Nanobody replacements against a Pleosporaceae TUDOR domain-containing protein

The target is the hypervirulence associated protein TUDOR domain-containing protein from Pleosporaceae, possibly a single domain of it.

Target sequence: MARPKTPVNAKAQSKYAKGDRVWVFYDVEWELGTVNGPGGSSESSGRYEVARDADKPNPLVFDTSNIRKK

Starting nanobody, numbered sequentially along the chain like the target: QVQLQESGGGLVQAGGSLRLSCAASGRTFSINAMGWFRQAPGKEREFVAAINFITDRTYDADSVKGRFAISRDNAKNTVYLQMNSLKPEDTAVYYCAASLVFFTEPRERYFDYWGQGTQVTVSS

Folding the sequences together gives this model.
């Protein structure tokens, strides 16, 4: 099954800040969420913890390849 | 923070079977997926199989599809690779790996911790 298209005007970037509104690729679609902070010991790792709107109590760590700026 | 220990490698005849195990210890609550990679002499390391702990989805490389199966012990941070219908081309060092990131498609760079590797040798 082909990967869903990235939402219009969503942009890839390598760095994010806490509170940034983002799209993350979860399972079969891009979902909205909010960046909680780095997903490891260093922001250079390209990892961020994101609380998806659909499941805010259970944030997940995403690689920047699966994150887009809203 | 996570240690991985592979076991079950060895010498096996072509057409035979082998089961690899990988036990994770340490800060295992943060593991989102585990998988297997392999590297034969003179070749690049390649993906073999993975299981996503969040979605329970399994992934297999085309070269092993239908012959290898990854599974996990639900109560433990242990994964297994059942390897059937082994071929000499499957000869490699097999590495267990663990990922702290959520992904829908496995990529080698998503795996943060790696075992020491276990040799599998398939004789003709």
């Amino acid at each position: 099954m082909a990967r869903p298209k990235t939402p219009v005007n969503a942009k890839a970037q390598s760095k994010y800040a806490k509170g940034d509104r983002v799209w993350v690729f979860y399972d079969v679609e891009w979902e909205l969420g909010t960046v909680n902070g780095p997903g490891g010991s260093s922001e250079s790792s390209g990892r961020y913890e994101v609380a998806r709107d659909a499941d805010k109590p259970n944030p997940l760590v995403f690689d920047t390849s699966n994150i887009r700026k809203k | 923070q996570v240690q991985l220990q592979e076991s079950g490698g060895g010498l096996v005849q072509a057409g035979g079977s082998l089961r690899l195990s990988c036990a994770a210890s340490g800060r295992t609550f943060s593991i989102n997926a585990m998988g297997w990679f392999r590297q034969a002499p003179g070749k690049e390391r390649e993906f073999v199989a993975a299981i996503n702990f969040i979605t329970d989805r399994t992934y297999d490389a085309d070269s092993v599809k239908g012959r290898f199966a990854i599974s996990r012990d639900n109560a433990k941070n242990t994964v297994y690779l059942q390897m059937n219908s082994l071929k000499p081309e499957d000869t490699a060092v097999y590495y267990c790996a663990a990922s702290l990131v959520f992904f829908t498609e496995p990529r080698e760079r998503y795996f943060d911790y790696w075992g020491q590797g276990t040799q599998v040798t398939v004789s003709s």

All structures and outcomes here are computed predictions, and none has been checked by experiment.

The first candidate carries F102H in CDR3 and scores above the starting nanobody. F102 rests against the target's Y26, L60 and F62, while its backbone hydrogen-bonds to that of target V61. Histidine keeps all of this and adds a hydrogen bond to the backbone of Y26. Nearby, binder R57 gains a salt bridge with target D27. The likely advantage is that histidine remains a flat ring against hydrophobic side chains while offering a polar nitrogen, which phenylalanine lacks. This candidate becomes the parent, the best design so far, on which further replacements are made.

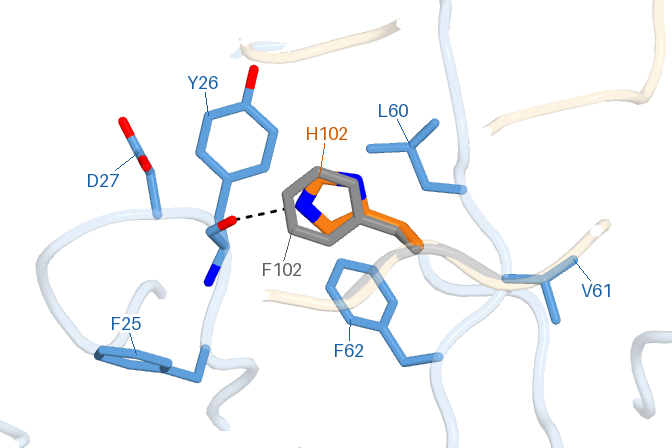
F102H beside target F25, Y26, D27, L60, V61 and F62, with the old side chain in gray, the new one in orange and target residues in blue. Each close-up shows one of several predicted models, with close polar atoms joined by dashes; the text goes by what most predictions agree on, which may be fewer bonds.

R57E, in CDR2, is predicted to destabilize the complex relative to the parent. The salt bridge with target D27 gives way to a pair of negative charges close together. Binder I54 also loses its packing on target Y26, and binder T55 its packing on D27. New contacts from CDR3 to target N9 do not make up the difference. Charge repulsion is the simplest explanation, and R57 stays.

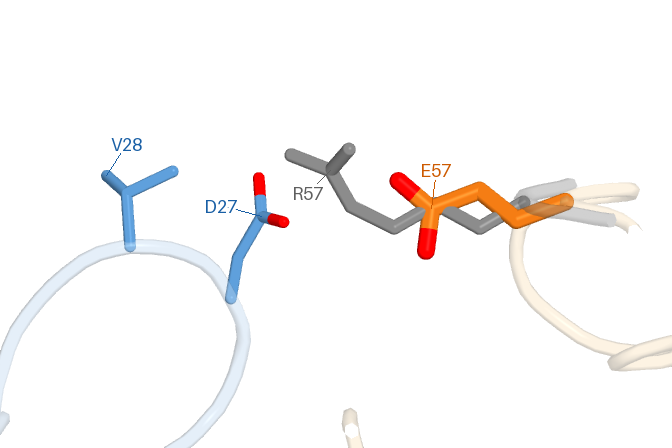
R57E with target D27 and V28.

With Y113M in CDR3, the candidate scores below the parent. Neither tyrosine nor methionine touches the target consistently, so direct contacts do not explain the result. Elsewhere, binder T55 comes away from target D27, while binder E105 and Y110 gain hydrogen bonds to target N9. The tyrosine may help shape the loop from within the nanobody, and it is retained.

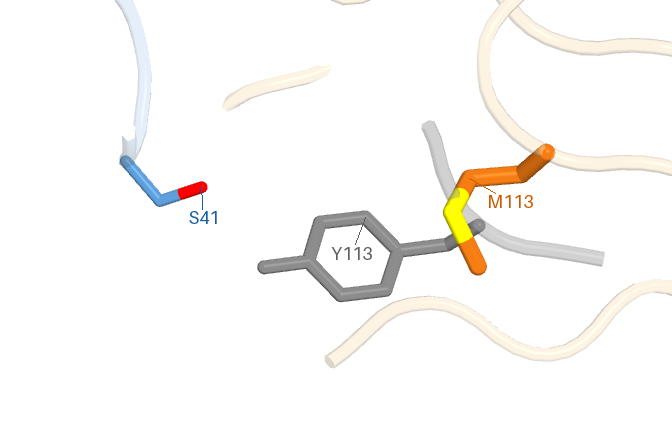
Y113M with target S41.

The CDR3 replacement Y110R also scores below the parent. Y110 lies against target D63, hydrogen-bonds to target S65 and makes a backbone hydrogen bond with target R47. Arginine preserves the D63 and S65 contacts and adds a salt bridge with D63, but the bond to R47 is gone. Some extra packing appears through binder T55, R57 and V101. Since binder R109 already pairs with D63, another positive charge may add little, and a flexible chain may fit less well than a rigid ring. The parent keeps Y110.

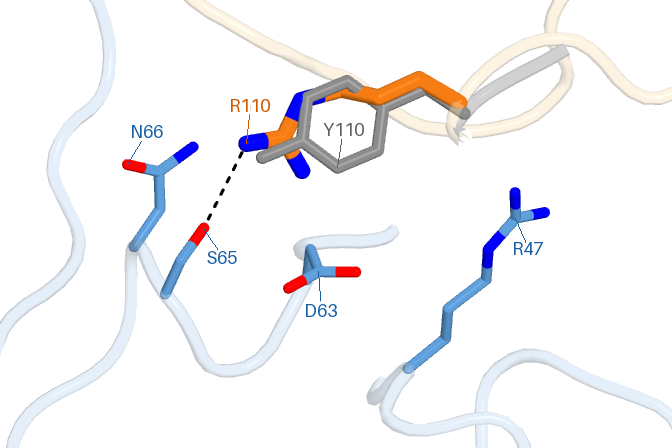
Y110R among target R47, D63, S65 and N66.

Combining L100F and D112E in CDR3 gives a candidate that scores far below the parent. L100 only grazes target V61, whereas D112 forms a salt bridge with target R47. The variant cannot be placed on the target with confidence, so its new contacts are unknown. Glutamate keeps the charge but reaches farther, and phenylalanine adds bulk at the edge of the interface. Either could be responsible, and both are dropped.

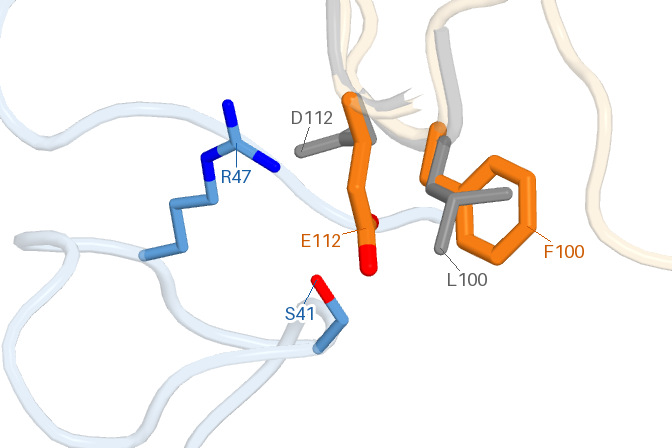
D112E and L100F laid onto the earlier design's pose, with target S41 and R47.

T104I together with D112N, both in CDR3, is predicted to destabilize the complex severely. In the parent, T104 sits against target F25 and D27. Isoleucine removes its hydroxyl, while asparagine removes the charge that pairs D112 with target R47. Again no reliable pose emerges. Loss of the salt bridge is a plausible cause, although the effects of the two replacements cannot be separated. The parent is unchanged.

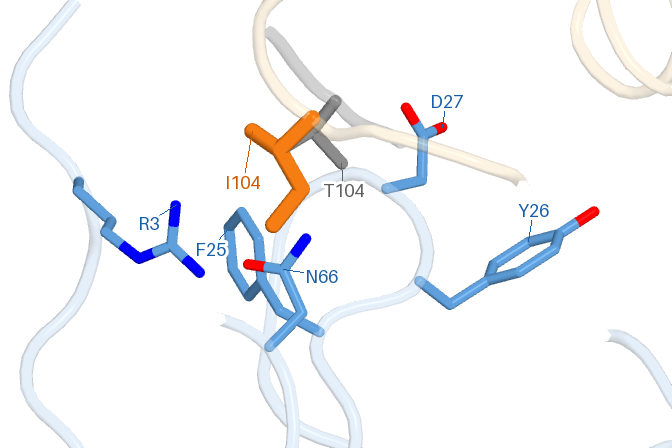
T104I laid onto the earlier design's pose, with target R3, F25, Y26, D27 and N66.

The next candidate pairs T104S with Y110E and scores below the parent. Serine still contacts target F25 and D27, as threonine does. Glutamate at 110 gives up the tyrosine's contacts with target D63 and S65 and only brushes R47, and binder R109 loses its backbone hydrogen bond to R47. Added packing from binder T55 and V101 is not enough to compensate. The contacts point toward Y110E, which brings an acid near acidic D63, but T104S may contribute too. Neither is kept.

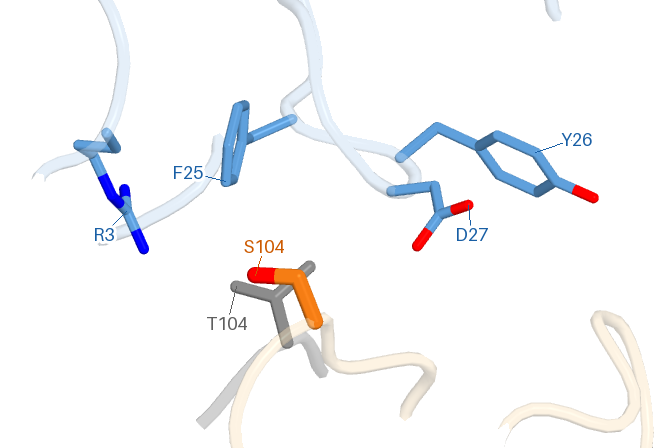
T104S with target R3, F25, Y26 and D27.

For T104Y with Y113S, the prediction is a large destabilization of the complex. Tyrosine at 104 maintains the packing on target F25 and D27 and reaches target M1 as well. Position 113 remains without a lasting target contact. Nothing in these contacts accounts for such a drop. Removing the ring at 113 could unsettle CDR3, in keeping with Y113M, or the larger residue at 104 could fit poorly. The parent stands.

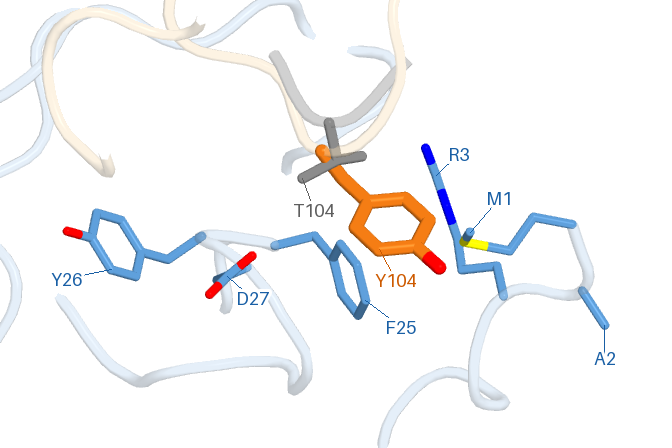
T104Y with target M1, A2, R3, F25, Y26 and D27.

S30R in CDR1 and L100R in CDR3 together score above the parent. Position 30 has no persistent contact with the target as either serine or arginine. At 100, arginine keeps the leucine's light touch on target V61 and extends to target G39. A long polar side chain may suit the exposed backbone of that glycine-rich loop, and added positive charge may complement the target's acidic residues. The contacts are too slight to settle this, and neither replacement can be credited alone. Both join F102H in the new parent.

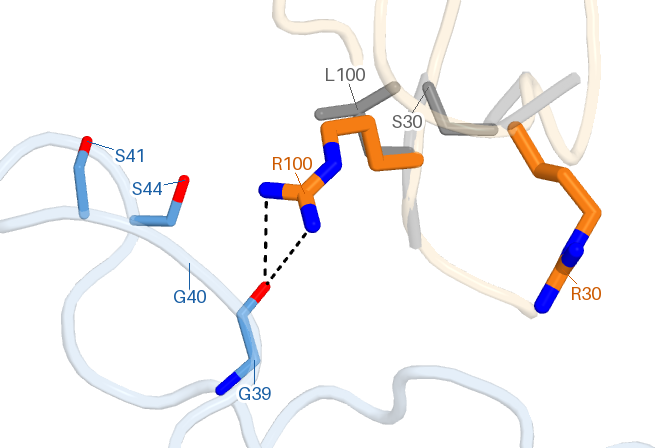
L100R and S30R, with target G39, G40, S41 and S44.

Y110V scores far below this parent. The tyrosine's packing on target D63 and hydrogen bond to target S65 both disappear, leaving valine in only marginal contact with R47. Binder T104 also loses touch with target D27. Valine is short and has no hydrogen-bonding group in its side chain. Taken with the arginine and glutamate candidates, this suggests that the site prefers tyrosine's combination of a broad ring and a polar tip, so Y110 remains.

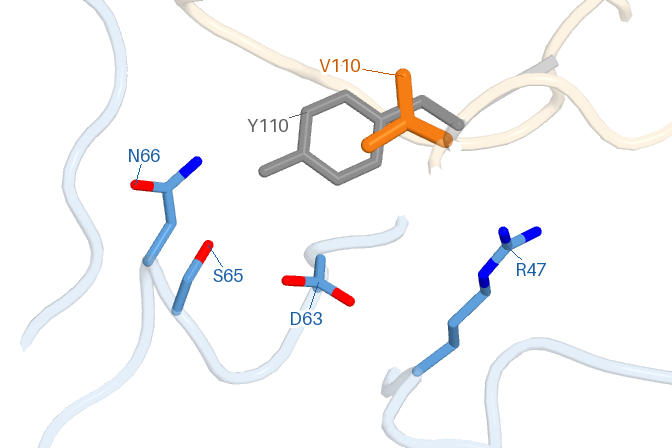
Y110V among target R47, D63, S65 and N66.

Restoring the original residue with H102F is predicted to destabilize the complex strongly. Phenylalanine still packs against target Y26, L60 and F62 and retains the backbone pairing with V61, but the hydrogen bond to the backbone of Y26 is lost. So are the salt bridge from binder R57 to target D27 and the packing of binder I54 on Y26. This mirrors the first candidate and suggests that histidine helps seat CDR2 as well as making its own bond. H102 is kept.

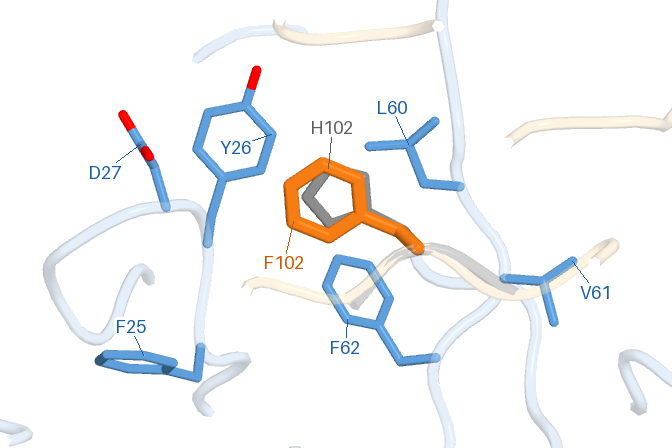
H102F with target F25, Y26, D27, L60, V61 and F62.

A candidate with R100M and V101W in CDR3 falls far below the parent. Methionine lightly touches target R47 and V61 and no longer reaches G39. Tryptophan keeps the valine's packing on R47 and spreads onto target D63. Meanwhile, binder R109 loses its backbone hydrogen bond to R47, and binder Y110 its hydrogen bond to S65. The large ring may crowd this polar cluster, though the loss of arginine at 100 could also matter. Both replacements are discarded.

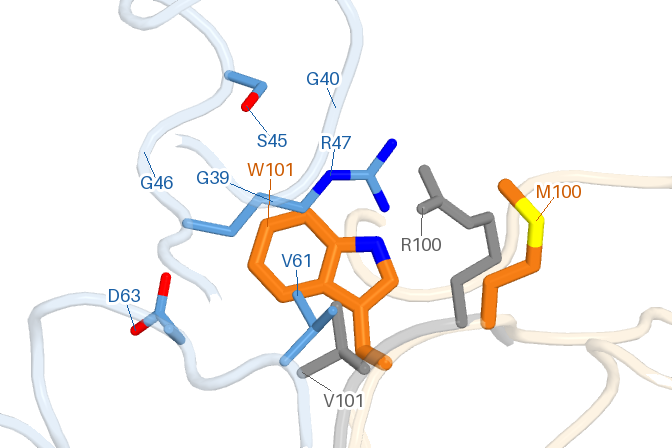
V101W and R100M, with target G39, G40, S45, G46, R47, V61 and D63.

I54K, in CDR2, is predicted to stabilize the complex relative to the parent. Isoleucine packs on target Y26 and L60, while lysine retains only the L60 contact, and binder T104 loses its packing on target D27. The contacts therefore do not explain the gain. Lysine may lay its hydrocarbon stem against L60 while leaving a charged tip in solvent, which would suit a partly exposed position. This candidate becomes the parent.

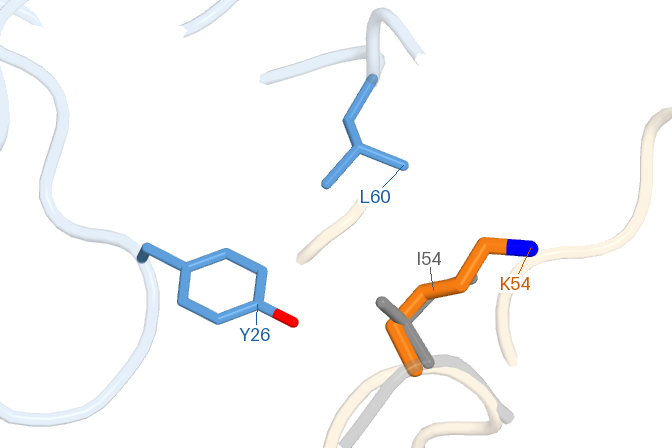
I54K beside target Y26 and L60.

With H102Y, the candidate scores far below the parent. Histidine supplies the hydrogen bonds to the backbones of target Y26 and V61 and the packing among Y26, L60 and F62, whereas the tyrosine variant has no dependable pose. Tyrosine can also hydrogen-bond, but its hydroxyl sits at the far end of a larger ring. Together with the phenylalanine results, this suggests that the site favors a compact ring with a polar atom close in. H102 stays.

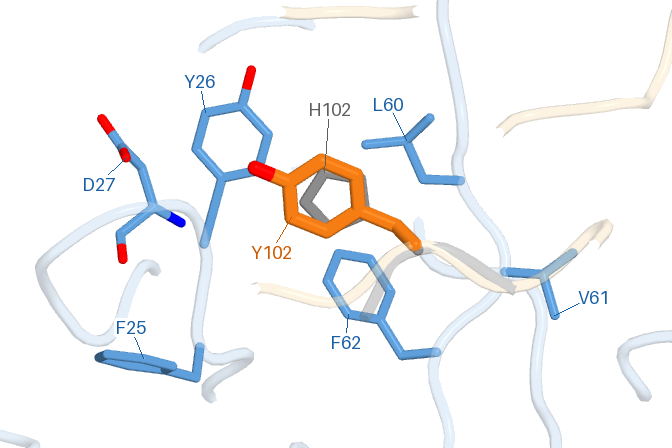
H102Y with target F25, Y26, D27, L60, V61 and F62.

D112Y on its own is predicted to destabilize the complex greatly. A bulky neutral ring replaces the aspartate that pairs with target R47, and the nanobody can no longer be positioned confidently. Because this replacement stands alone, it ties the drop to position 112. A need for a short acidic side chain would also fit the earlier candidates carrying glutamate or asparagine here. The parent retains D112.

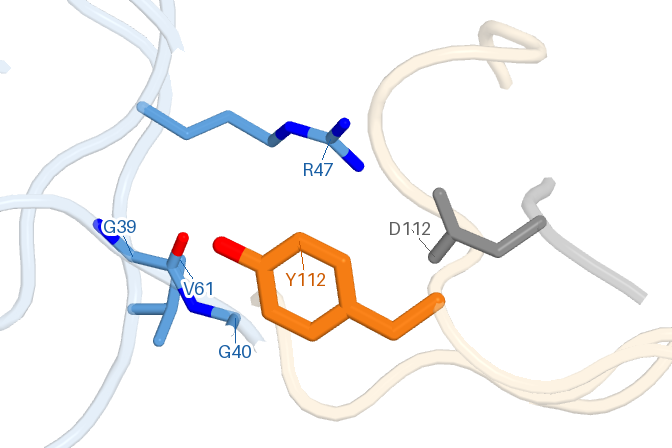
D112Y laid out with target G39, G40, R47 and V61.

N32R in CDR1, combined with D112Y, likewise scores far below the parent. N32 makes only glancing contact with target L60, and D112 provides the salt bridge to target R47. The variant's pose is too uncertain to show what the arginine does. D112Y already produces a large drop by itself, so all that can be said of N32R is that it does not rescue the design. Neither is carried forward.

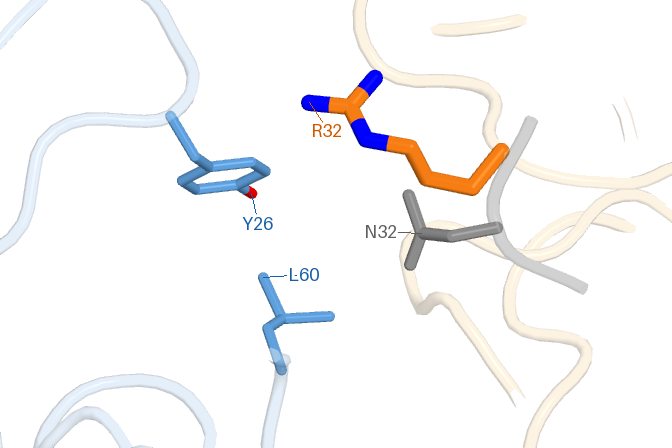
N32R beside target Y26 and L60.

The best design overall carries S30R, I54K, L100R and F102H. It scores far above the starting nanobody, and its interface is predicted with confidence.

Final sequence: QVQLQESGGGLVQAGGSLRLSCAASGRTFRINAMGWFRQAPGKEREFVAAINFKTDRTYDADSVKGRFAISRDNAKNTVYLQMNSLKPEDTAVYYCAASRVHFTEPRERYFDYWGQGTQVTVSS

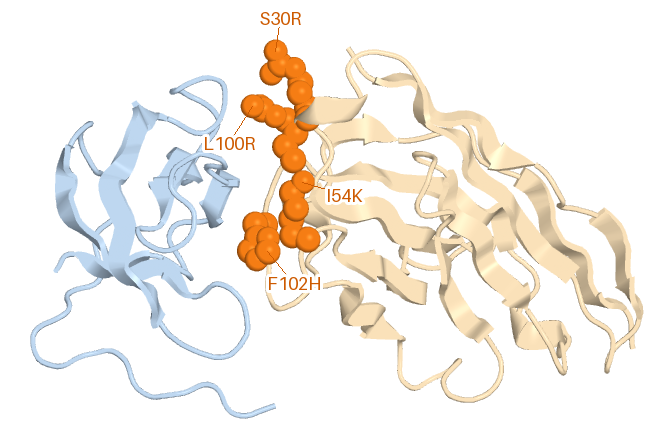
The whole final complex, with the target in pale blue, the binder in pale orange and the side chains that differ from the start as orange spheres.

The predictions favor a binder whose CDR3 covers both the hydrophobic patch of target Y26, L60 and F62 and the polar cluster of R47, D63 and S65. On the patch, binder position 102 does best as histidine, which packs and hydrogen-bonds to the Y26 backbone while its own backbone pairs with target V61. At the cluster, the preferred arrangement has a short acid at binder 112 facing R47, a tyrosine at 110 lying on D63 and bonding to S65, and an arginine at 109 paired with D63, although 109 was never varied. Small residues at binder 101 and 104 complete the fit, with V101 against target R47 and T104 against F25 and hydrogen-bonded to N66.

Around this core, the predictions favor positive side chains. Binder R57 pairs with target D27, next to the packing of binder T55 on Y26 and D27, and K54 rests on target L60. Binder R100 hydrogen-bonds to the backbone of target G39 in the final model, though its benefit is seen only together with R30. The changes to avoid are an acid facing D27, a larger ring at 102, and the loss of D112, Y110 or Y113, even though Y113 makes no steady target contact. Bulky rings at 100, 101 and 104 also merit caution, but each appears only alongside another replacement.